Student: The target is 7,8-dihydroneopterin aldolase from Actinomycetota: MADLIEIKGIKSFGFHGVFESENIKGQDFFVDVLLELDLTRASVTDDVTDTVNYAEITDLVVEEITGERVALIEKLAGRIATRIKVVFPQVATVSVTVHKPQAPVSAQVKDISVTITR

The starting nanobody, numbered sequentially along its chain, is: QVQLVESGGGLVQAGGSLRLSCAASRSLSIILAIGWYRQAPGKQRELVADIYNSGRINYADSVKGRFTIARDNAKNTAYLQMNSLKPEDTAVYYCNAILRSPRGTDLWGQGTQVTVSS

Co-folded model of the target and the binder:
Amino acid sequence: MADLIEIKGIKSFGFHGVFESENIKGQDFFVDVLLELDLTRASVTDDVTDTVNYAEITDLVVEEITGERVALIEKLAGRIATRIKVVFPQVATVSVTVHKPQAPVSAQVKDISVTITR
Amino acid sequence: QVQLVESGGGLVQAGGSLRLSCAASRSLSIILAIGWYRQAPGKQRELVADIYNSGRINYADSVKGRFTIARDNAKNTAYLQMNSLKPEDTAVYYCNAILRSPRGTDLWGQGTQVTVSS
């Protein structure tokens, strides 16, 4: 299977982080989702019920970013990936990348991200 | 044990200025970020401004252009210059520092009252 659905840069504001001040002030998070699945049927039928609706994926991701706070973006990425696999069992592999460009580190960085594959 | 001591609060008329100081009992070199949060009666604590040791600065939208944060490492002190004060700026202002620590440690000052009369 080589067919992919990719959604890049899902932005939402969340309160994830290890520091109490992060939990108060919040920050923007960005999420990329890559789904590996078989799109043969949808590519022929032109029927949304034969694929995974990417609008539903983006809604799920925004819900997780704005939802229950976690300390680690590894946990957030894992929670998103697991939920996608449960809700859309036709997905063979999901890779979820969570970006936290405003992470509180001493160095100047352009970005910090983690990727979880399930 | 690191302590944060705020000073510079008080009563001021609308349109006036105040300068808050936050003195740390130890070197700011162990501090990733230092900043100010405020809490008005009946409201949740919110970020006002913070400054990272990297030089990154954040302001709440409600104070941009009116407030300026700076740090003086030689004096182990952070400053918040508050100009064009409005009655809605009335709150207890808390200094916060996040430490270079694997556990994600926050420190909070005791707070200083700022009251802006109309």

Tutor: All the structures and effects we discuss come from a prediction model, and real binding may differ.

Student: The first candidate is I98E, in CDR3, where the binder's isoleucine rests against target Phe19. What happens?

Tutor: Predicted binding is improved, and this becomes the working design. Glu98 still lies against Phe19, but also hydrogen bonds to target Ser21 and forms a salt bridge with target Lys25. Its carbon stem probably preserves the packing while its carboxylate reaches polar partners that isoleucine cannot use. Binder Leu32 also gains contact with Phe19.

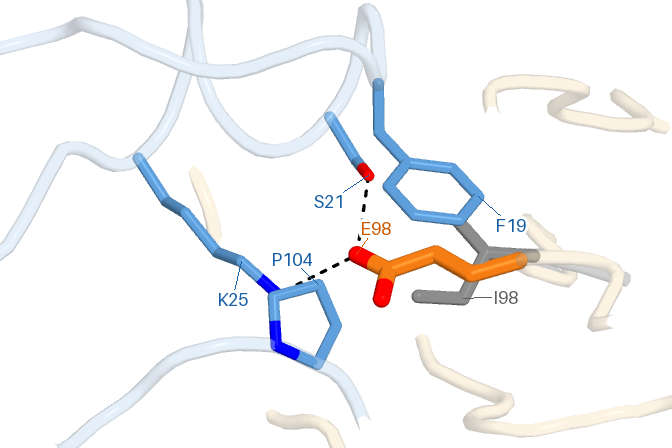
I98E near target Phe19, Ser21, Lys25 and Pro104, with the old side chain gray, the new one orange and target residues blue. Each close-up shows one of several predicted models, with close polar atoms joined by dashes; the text counts only contacts that most of the models share.

Student: What about S54I? That CDR2 serine sits against target Gln108.

Tutor: Predicted binding is essentially unchanged, so Ser54 stays. The isoleucine only skims the target loop from Val105 to Gln108, apparently burying too little surface to help.

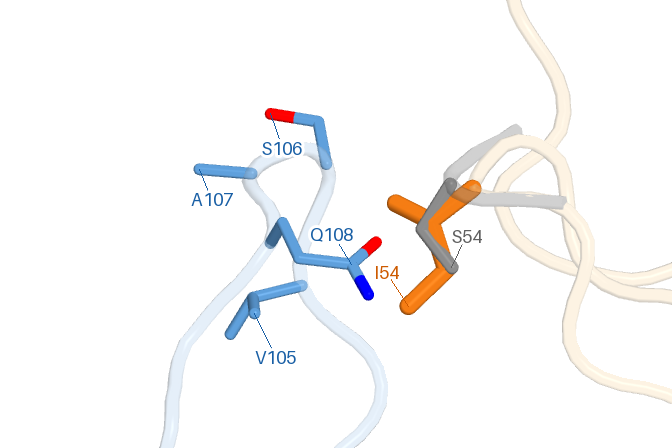
S54I beside target Val105, Ser106, Ala107 and Gln108.

Student: Next come L99I, G104R and D106N, all in CDR3. Binder Leu99 grazes target Phe19, and Gly104 grazes target Val18 and Phe19. Binder Asp106 lies against target Phe19 and Glu20, hydrogen bonding to the backbone of Glu20 and Ser21 and to the Ser21 side chain.

Tutor: This scores far below the working design, and the model cannot place the binder reliably. Asp106 seems to cap the start of a target helix, where exposed backbone NH groups welcome a negative charge. Neutral asparagine may do that less well, though the other mutations could share the blame.

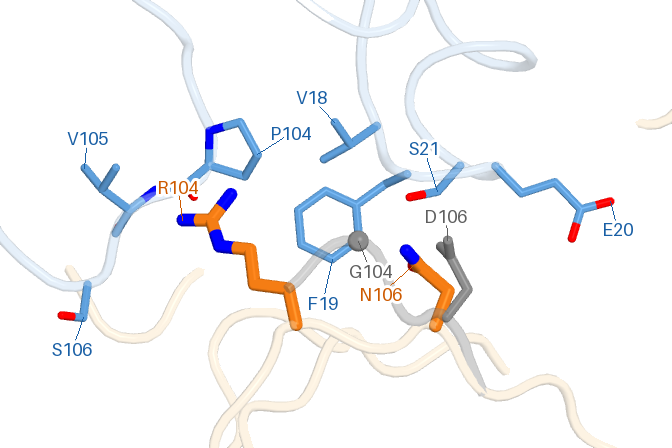
D106N and G104R overlaid on the earlier design's pose, near target Val18 to Ser21 and Pro104 to Ser106.

Student: And L32I? In CDR1, the leucine touches target Phe19, Pro104, Val105 and Ser106.

Tutor: That brings a predicted gain and joins Glu98 in the working design. Ile32 keeps Phe19, Pro104 and Val105 but lets go of Ser106. Branching closer to the backbone may suit this hydrophobic patch, although the contacts alone do not explain the gain.

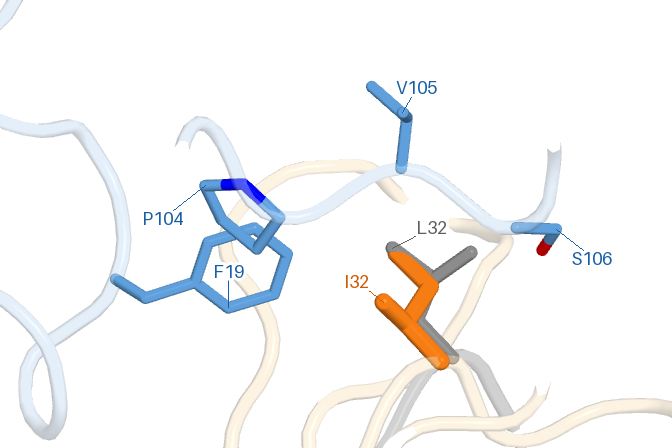
L32I among target Phe19, Pro104, Val105 and Ser106.

Student: How do D50E, N96S and G104S fare together? Asp50 in CDR2 forms a salt bridge with target Lys25, while in CDR3 Asn96 brushes target Ser21 and Gly104 brushes target Val18 and Phe19.

Tutor: Predicted affinity is much lower. Glu50 keeps the salt bridge, and binder Ser104 settles against Val18 and Phe19, but Ser96 has no lasting contact and framework Trp108 loses its packing with target Glu20. The longer acid might shift the fit, but no single cause is clear.

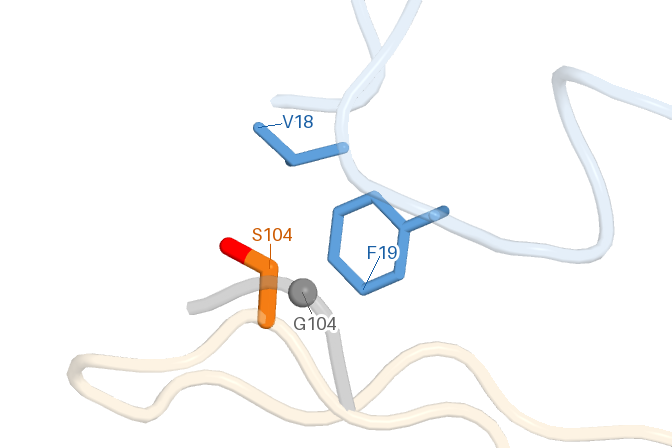
G104S beside target Val18 and Phe19.

Student: What if D50S alone replaces that partner of target Lys25?

Tutor: The predicted loss is large, with no dependable binding pose. Serine is short and uncharged, so it cannot form the salt bridge. That suggests Asp50 is an anchor, even with binder Glu98 available to the same lysine.

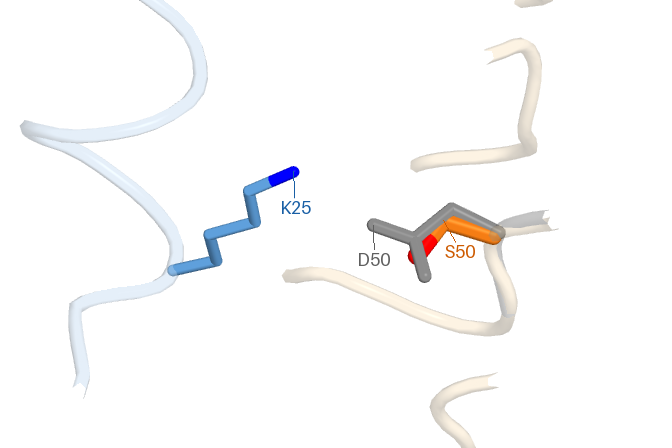
D50S overlaid on the earlier design's pose, facing target Lys25.

Student: Now D106Y. The binder's aspartate hydrogen bonds to target Glu20 and Ser21, but also sits near Glu20's own negative charge.

Tutor: Predicted binding is sharply reduced, and the binder's placement becomes uncertain. Tyrosine removes the like-charge pairing, but its bulky ring probably cannot reproduce the helix cap. Those hydrogen bonds seem to outweigh any repulsion.

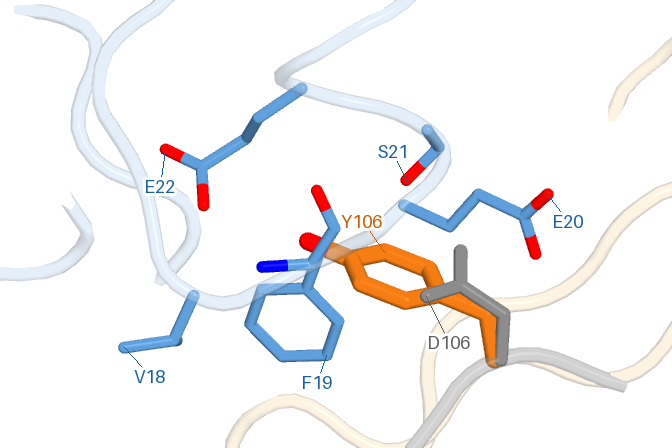
D106Y overlaid on the earlier design's pose, near target Val18 through Glu22.

Student: What of I32S, Y52M and S54V? Ile32 contacts target Phe19, Pro104 and Val105. In CDR2, Tyr52 hydrogen bonds to target Lys25 and leans on Pro104, while Ser54 meets target Gln108.

Tutor: The combination scores well below the working design. Ser32 hardly reaches the hydrophobic patch, and Met52 keeps Pro104 but loses the hydrogen bond. Val54 touches target Ser106 and Ala107. Since isoleucine was tolerated at 54, the other two mutations are likelier causes.

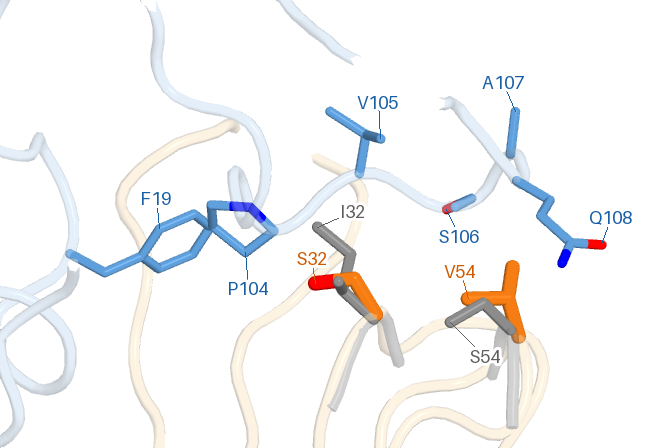
I32S and S54V near target Phe19 and Pro104 through Gln108.

Student: Another candidate combines E98Y, G104N and D106I. Glu98 engages target Phe19, Ser21 and Lys25, Gly104 lightly touches target Val18 and Phe19, and Asp106 caps the helix at target Glu20 and Ser21.

Tutor: Predicted affinity falls steeply, and no convincing pose emerges. Removing both acids takes away the chemistry for a salt bridge and the cap, a plausible cause, though the individual effects cannot be separated.

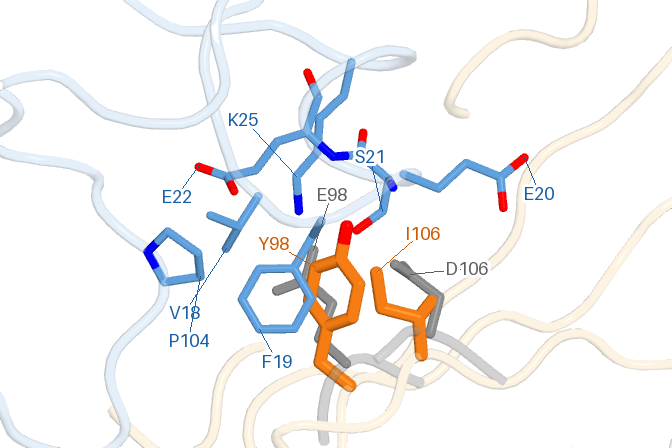
E98Y and D106I overlaid on the earlier design's pose, near target Val18 to Glu22, Lys25 and Pro104.

Student: And I32L, G104P and D106E? These change the residue on target Phe19, Pro104 and Val105, the glycine near target Val18, and the aspartate bonded to target Glu20 and Ser21.

Tutor: Together they give a large predicted loss, leaving the docking unresolved. Leucine undoes an earlier gain, proline restricts the CDR3 backbone, and glutamate lengthens the capping side chain. Any of these could contribute.

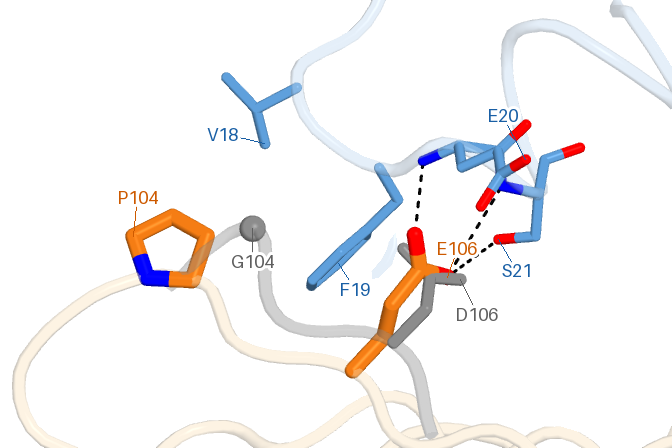
D106E and G104P near target Val18, Phe19, Glu20 and Ser21.

Student: Next are A33I, N53Y and N96D. Ala33 in CDR1 has no consistent target contact, Asn53 in CDR2 grazes target Ser106, and Asn96 grazes target Ser21.

Tutor: This scores above the working design, so all three are carried forward. Ile33 reaches target Pro104 and Tyr53 lies against Ser106, while Asp96 still only brushes Ser21. Binder Tyr52 trades target Lys25 and Pro104 for hydrogen bonds to Gln102's side chain and backbone. Binder Arg56 gains a bond to the target Pro101 backbone, and Ile32 leaves Phe19. The larger side chains may fit the target loop more closely, but no one mutation can take the credit.

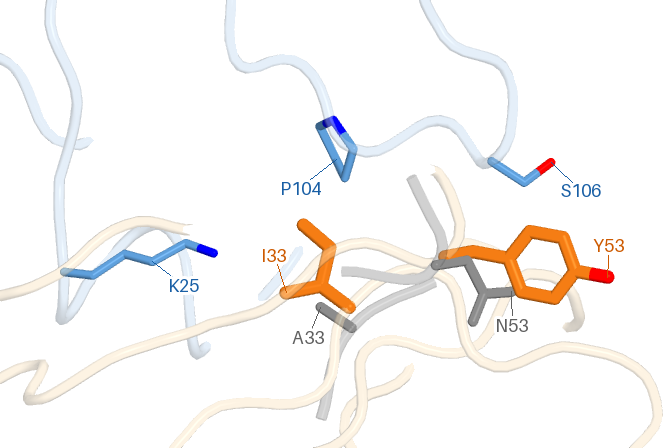
A33I and N53Y near target Lys25, Pro104 and Ser106.

Student: What does E98P do? The glutamate touches target Phe19, hydrogen bonds to Ser21 and pairs with Lys25, though target Glu22 is nearby.

Tutor: Predicted binding is reduced. Pro98 retains only Phe19, much like the original isoleucine, which supports the idea that the carboxylate matters. Elsewhere, binder Tyr37 gains contact with Ser21, but Tyr52 and Arg56 each lose some hydrogen bonding to the target loop.

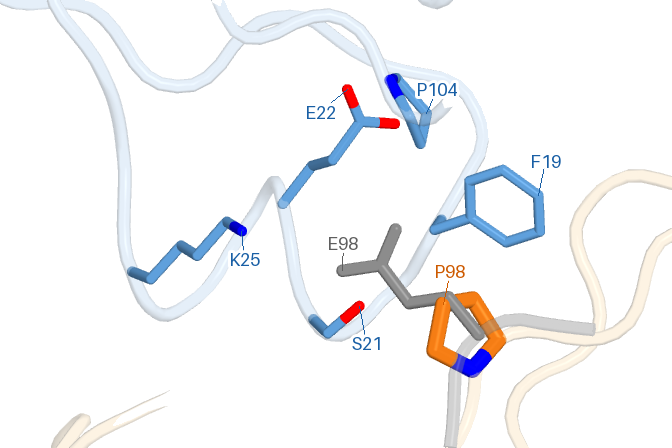
E98P near target Phe19, Ser21, Glu22, Lys25 and Pro104.

Student: And D106E by itself, where the aspartate lies against target Phe19, Glu20 and Ser21 and caps the helix?

Tutor: It scores below the working design. Glu106 keeps the hydrogen bonds, yet neither it nor binder Glu98 now nestles against Ser21, and Tyr52 loses its bond to the target Gln102 side chain. The extra carbon seems to shift the fit, so length matters along with charge.

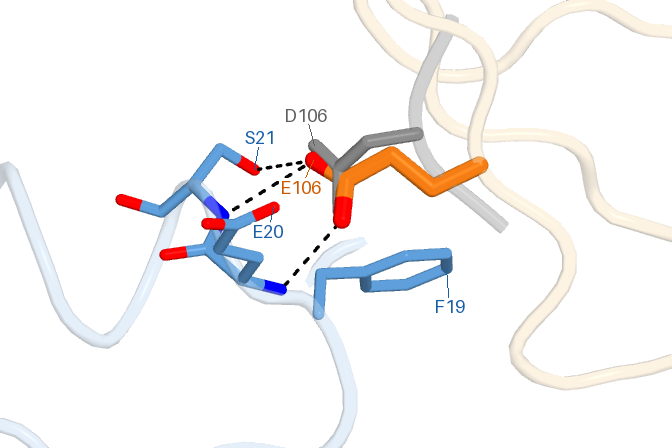
D106E beside target Phe19, Glu20 and Ser21.

Student: Suppose D106E, at that same helix cap, comes with I30L and G104P. Ile30 in CDR1 just reaches target Ser106, and Gly104 just reaches target Val18 and Phe19.

Tutor: Predicted affinity is lower here too. Leu30 remains peripheral, and binder Pro104 gains contact with Val18 and Phe19. The losses at target Ser21 and Gln102 match those of D106E alone, so the glutamate may account for the result.

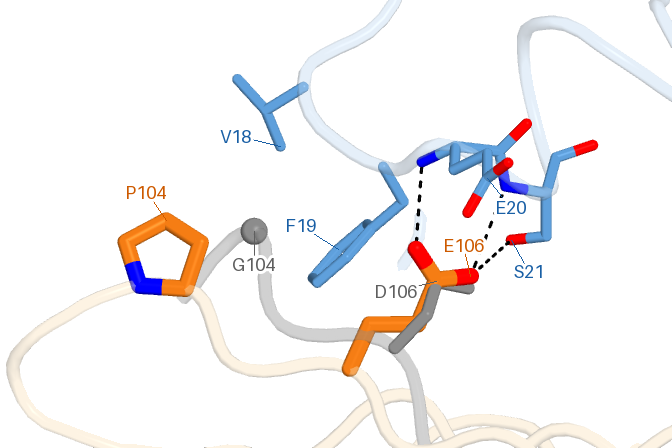
D106E and G104P alongside target Val18 through Ser21.

Student: How about Y52K, Y53V and T105N? Tyr52 hydrogen bonds to target Gln102, Tyr53 rests on target Ser106, and Thr105 in CDR3 skims target Phe19.

Tutor: There is a large predicted loss. Lys52 bonds to the target Ala103 backbone instead, while Val53 and Asn105 keep their predecessors' contacts. Binder Arg56 loses its packing with Gln102 and its bonds to the target Pro101 and Val109 backbone, which suggests a disturbed CDR2.

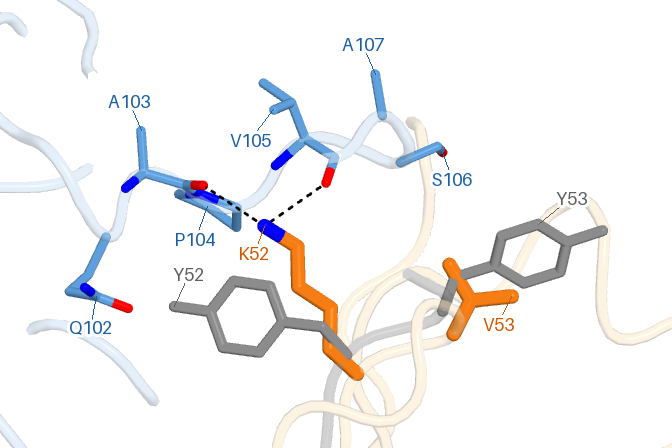
Y52K and Y53V along target Gln102 through Ala107.

Student: What happens with only Y52K, replacing the tyrosine bonded to target Gln102?

Tutor: Predicted binding is again greatly reduced. Lys52 reproduces the bonds to Gln102, but binder Arg56 loses the same contacts as before. The rigid ring may help hold this region in shape, which flexible lysine, or the earlier methionine, would do poorly. Lysine's charge might also repel Arg56.

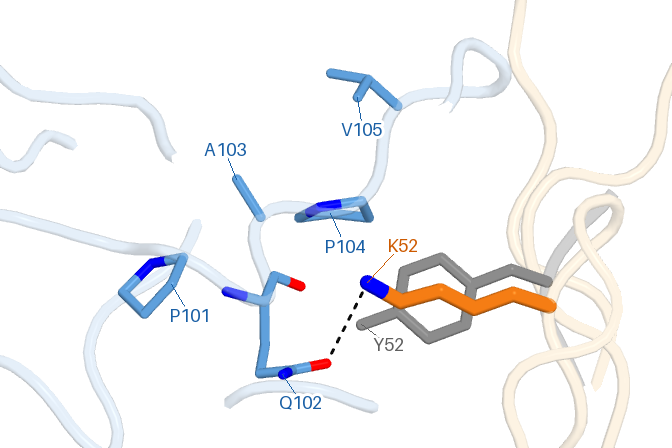
Y52K near target Pro101 through Val105.

Student: And T105V, where the binder's threonine makes a glancing contact with target Phe19?

Tutor: The two score about level, and the working design keeps threonine. The similarly shaped valine also just grazes Phe19, so the hydroxyl probably matters little.

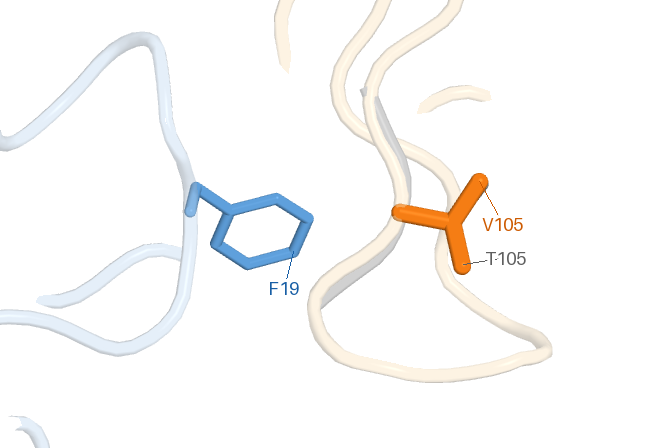
T105V beside target Phe19.

Student: What about I32L, E98P and G104A? Ile32 contacts target Pro104 and Val105, Glu98 engages target Phe19, Ser21 and Lys25, and Gly104 skims target Val18 and Phe19.

Tutor: Predicted affinity is far lower, and the model finds no trustworthy arrangement. Leu32 and Pro98 have each been less favorable in single comparisons, so their costs may add up. Alanine's share is unknown.

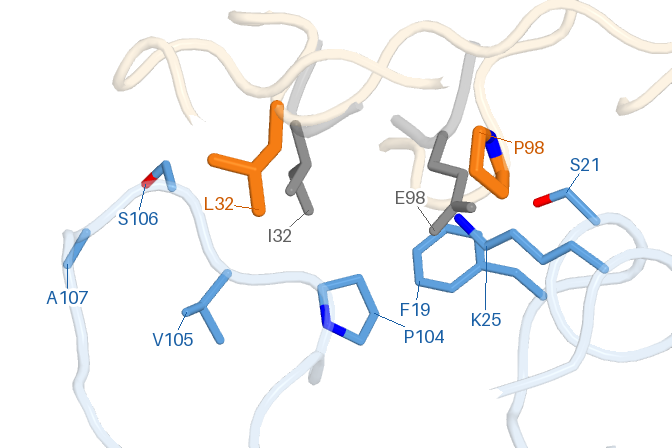
I32L and E98P overlaid on the earlier design's pose, near target Phe19, Ser21, Lys25 and Pro104 to Ala107.

Student: Which design comes out best overall?

Tutor: The one carrying L32I, A33I, N53Y, N96D and I98E. It scores far above the start, with a confidently predicted interface.

Its sequence is: QVQLVESGGGLVQAGGSLRLSCAASRSLSIIIIIGWYRQAPGKQRELVADIYYSGRINYADSVKGRFTIARDNAKNTAYLQMNSLKPEDTAVYYCDAELRSPRGTDLWGQGTQVTVSS

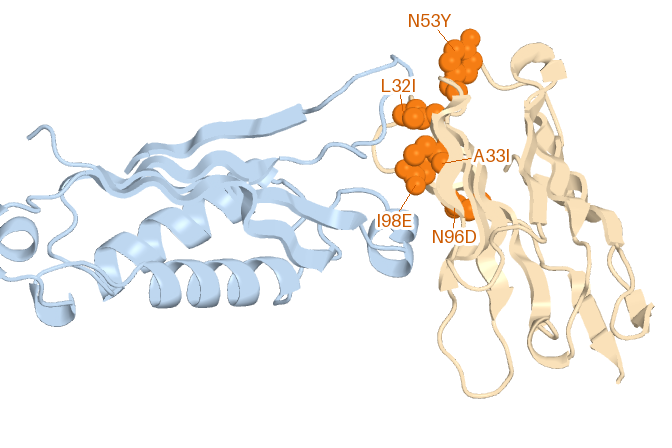
The final complex, with the target pale blue, the binder pale orange and side chains that differ from the start as orange spheres.

Student: So what does this target want from a binder?

Tutor: At the target helix, the predictions favor well-placed acids: Asp50 and Glu98 for target Lys25, Glu98 also for Ser21, and the short Asp106 for the backbone of Glu20 and Ser21. Framework Tyr37, Leu47 and Trp108 supply packing around target Ile24 and Lys25.

At the target loop, they favor branched hydrophobic residues at binder positions 32 and 33 against Pro104, with Tyr52 and Arg56 hydrogen bonding around Gln102. Tyr53 and Asp96 belong to the best design, though their separate value is untested. Binder positions 54 and 105 tolerate the hydrophobic swaps tried, without benefit.

The predictions argue against removing the acids at 50, 98 or 106, lengthening Asp106, or putting lysine at 52. Keeping binder Gly104 is prudent, although it only ever changes alongside other mutations. Above all, they favor side chains with the right shape as well as the right chemistry, since a replacement can keep its own hydrogen bonds while loosening its neighbors' contacts.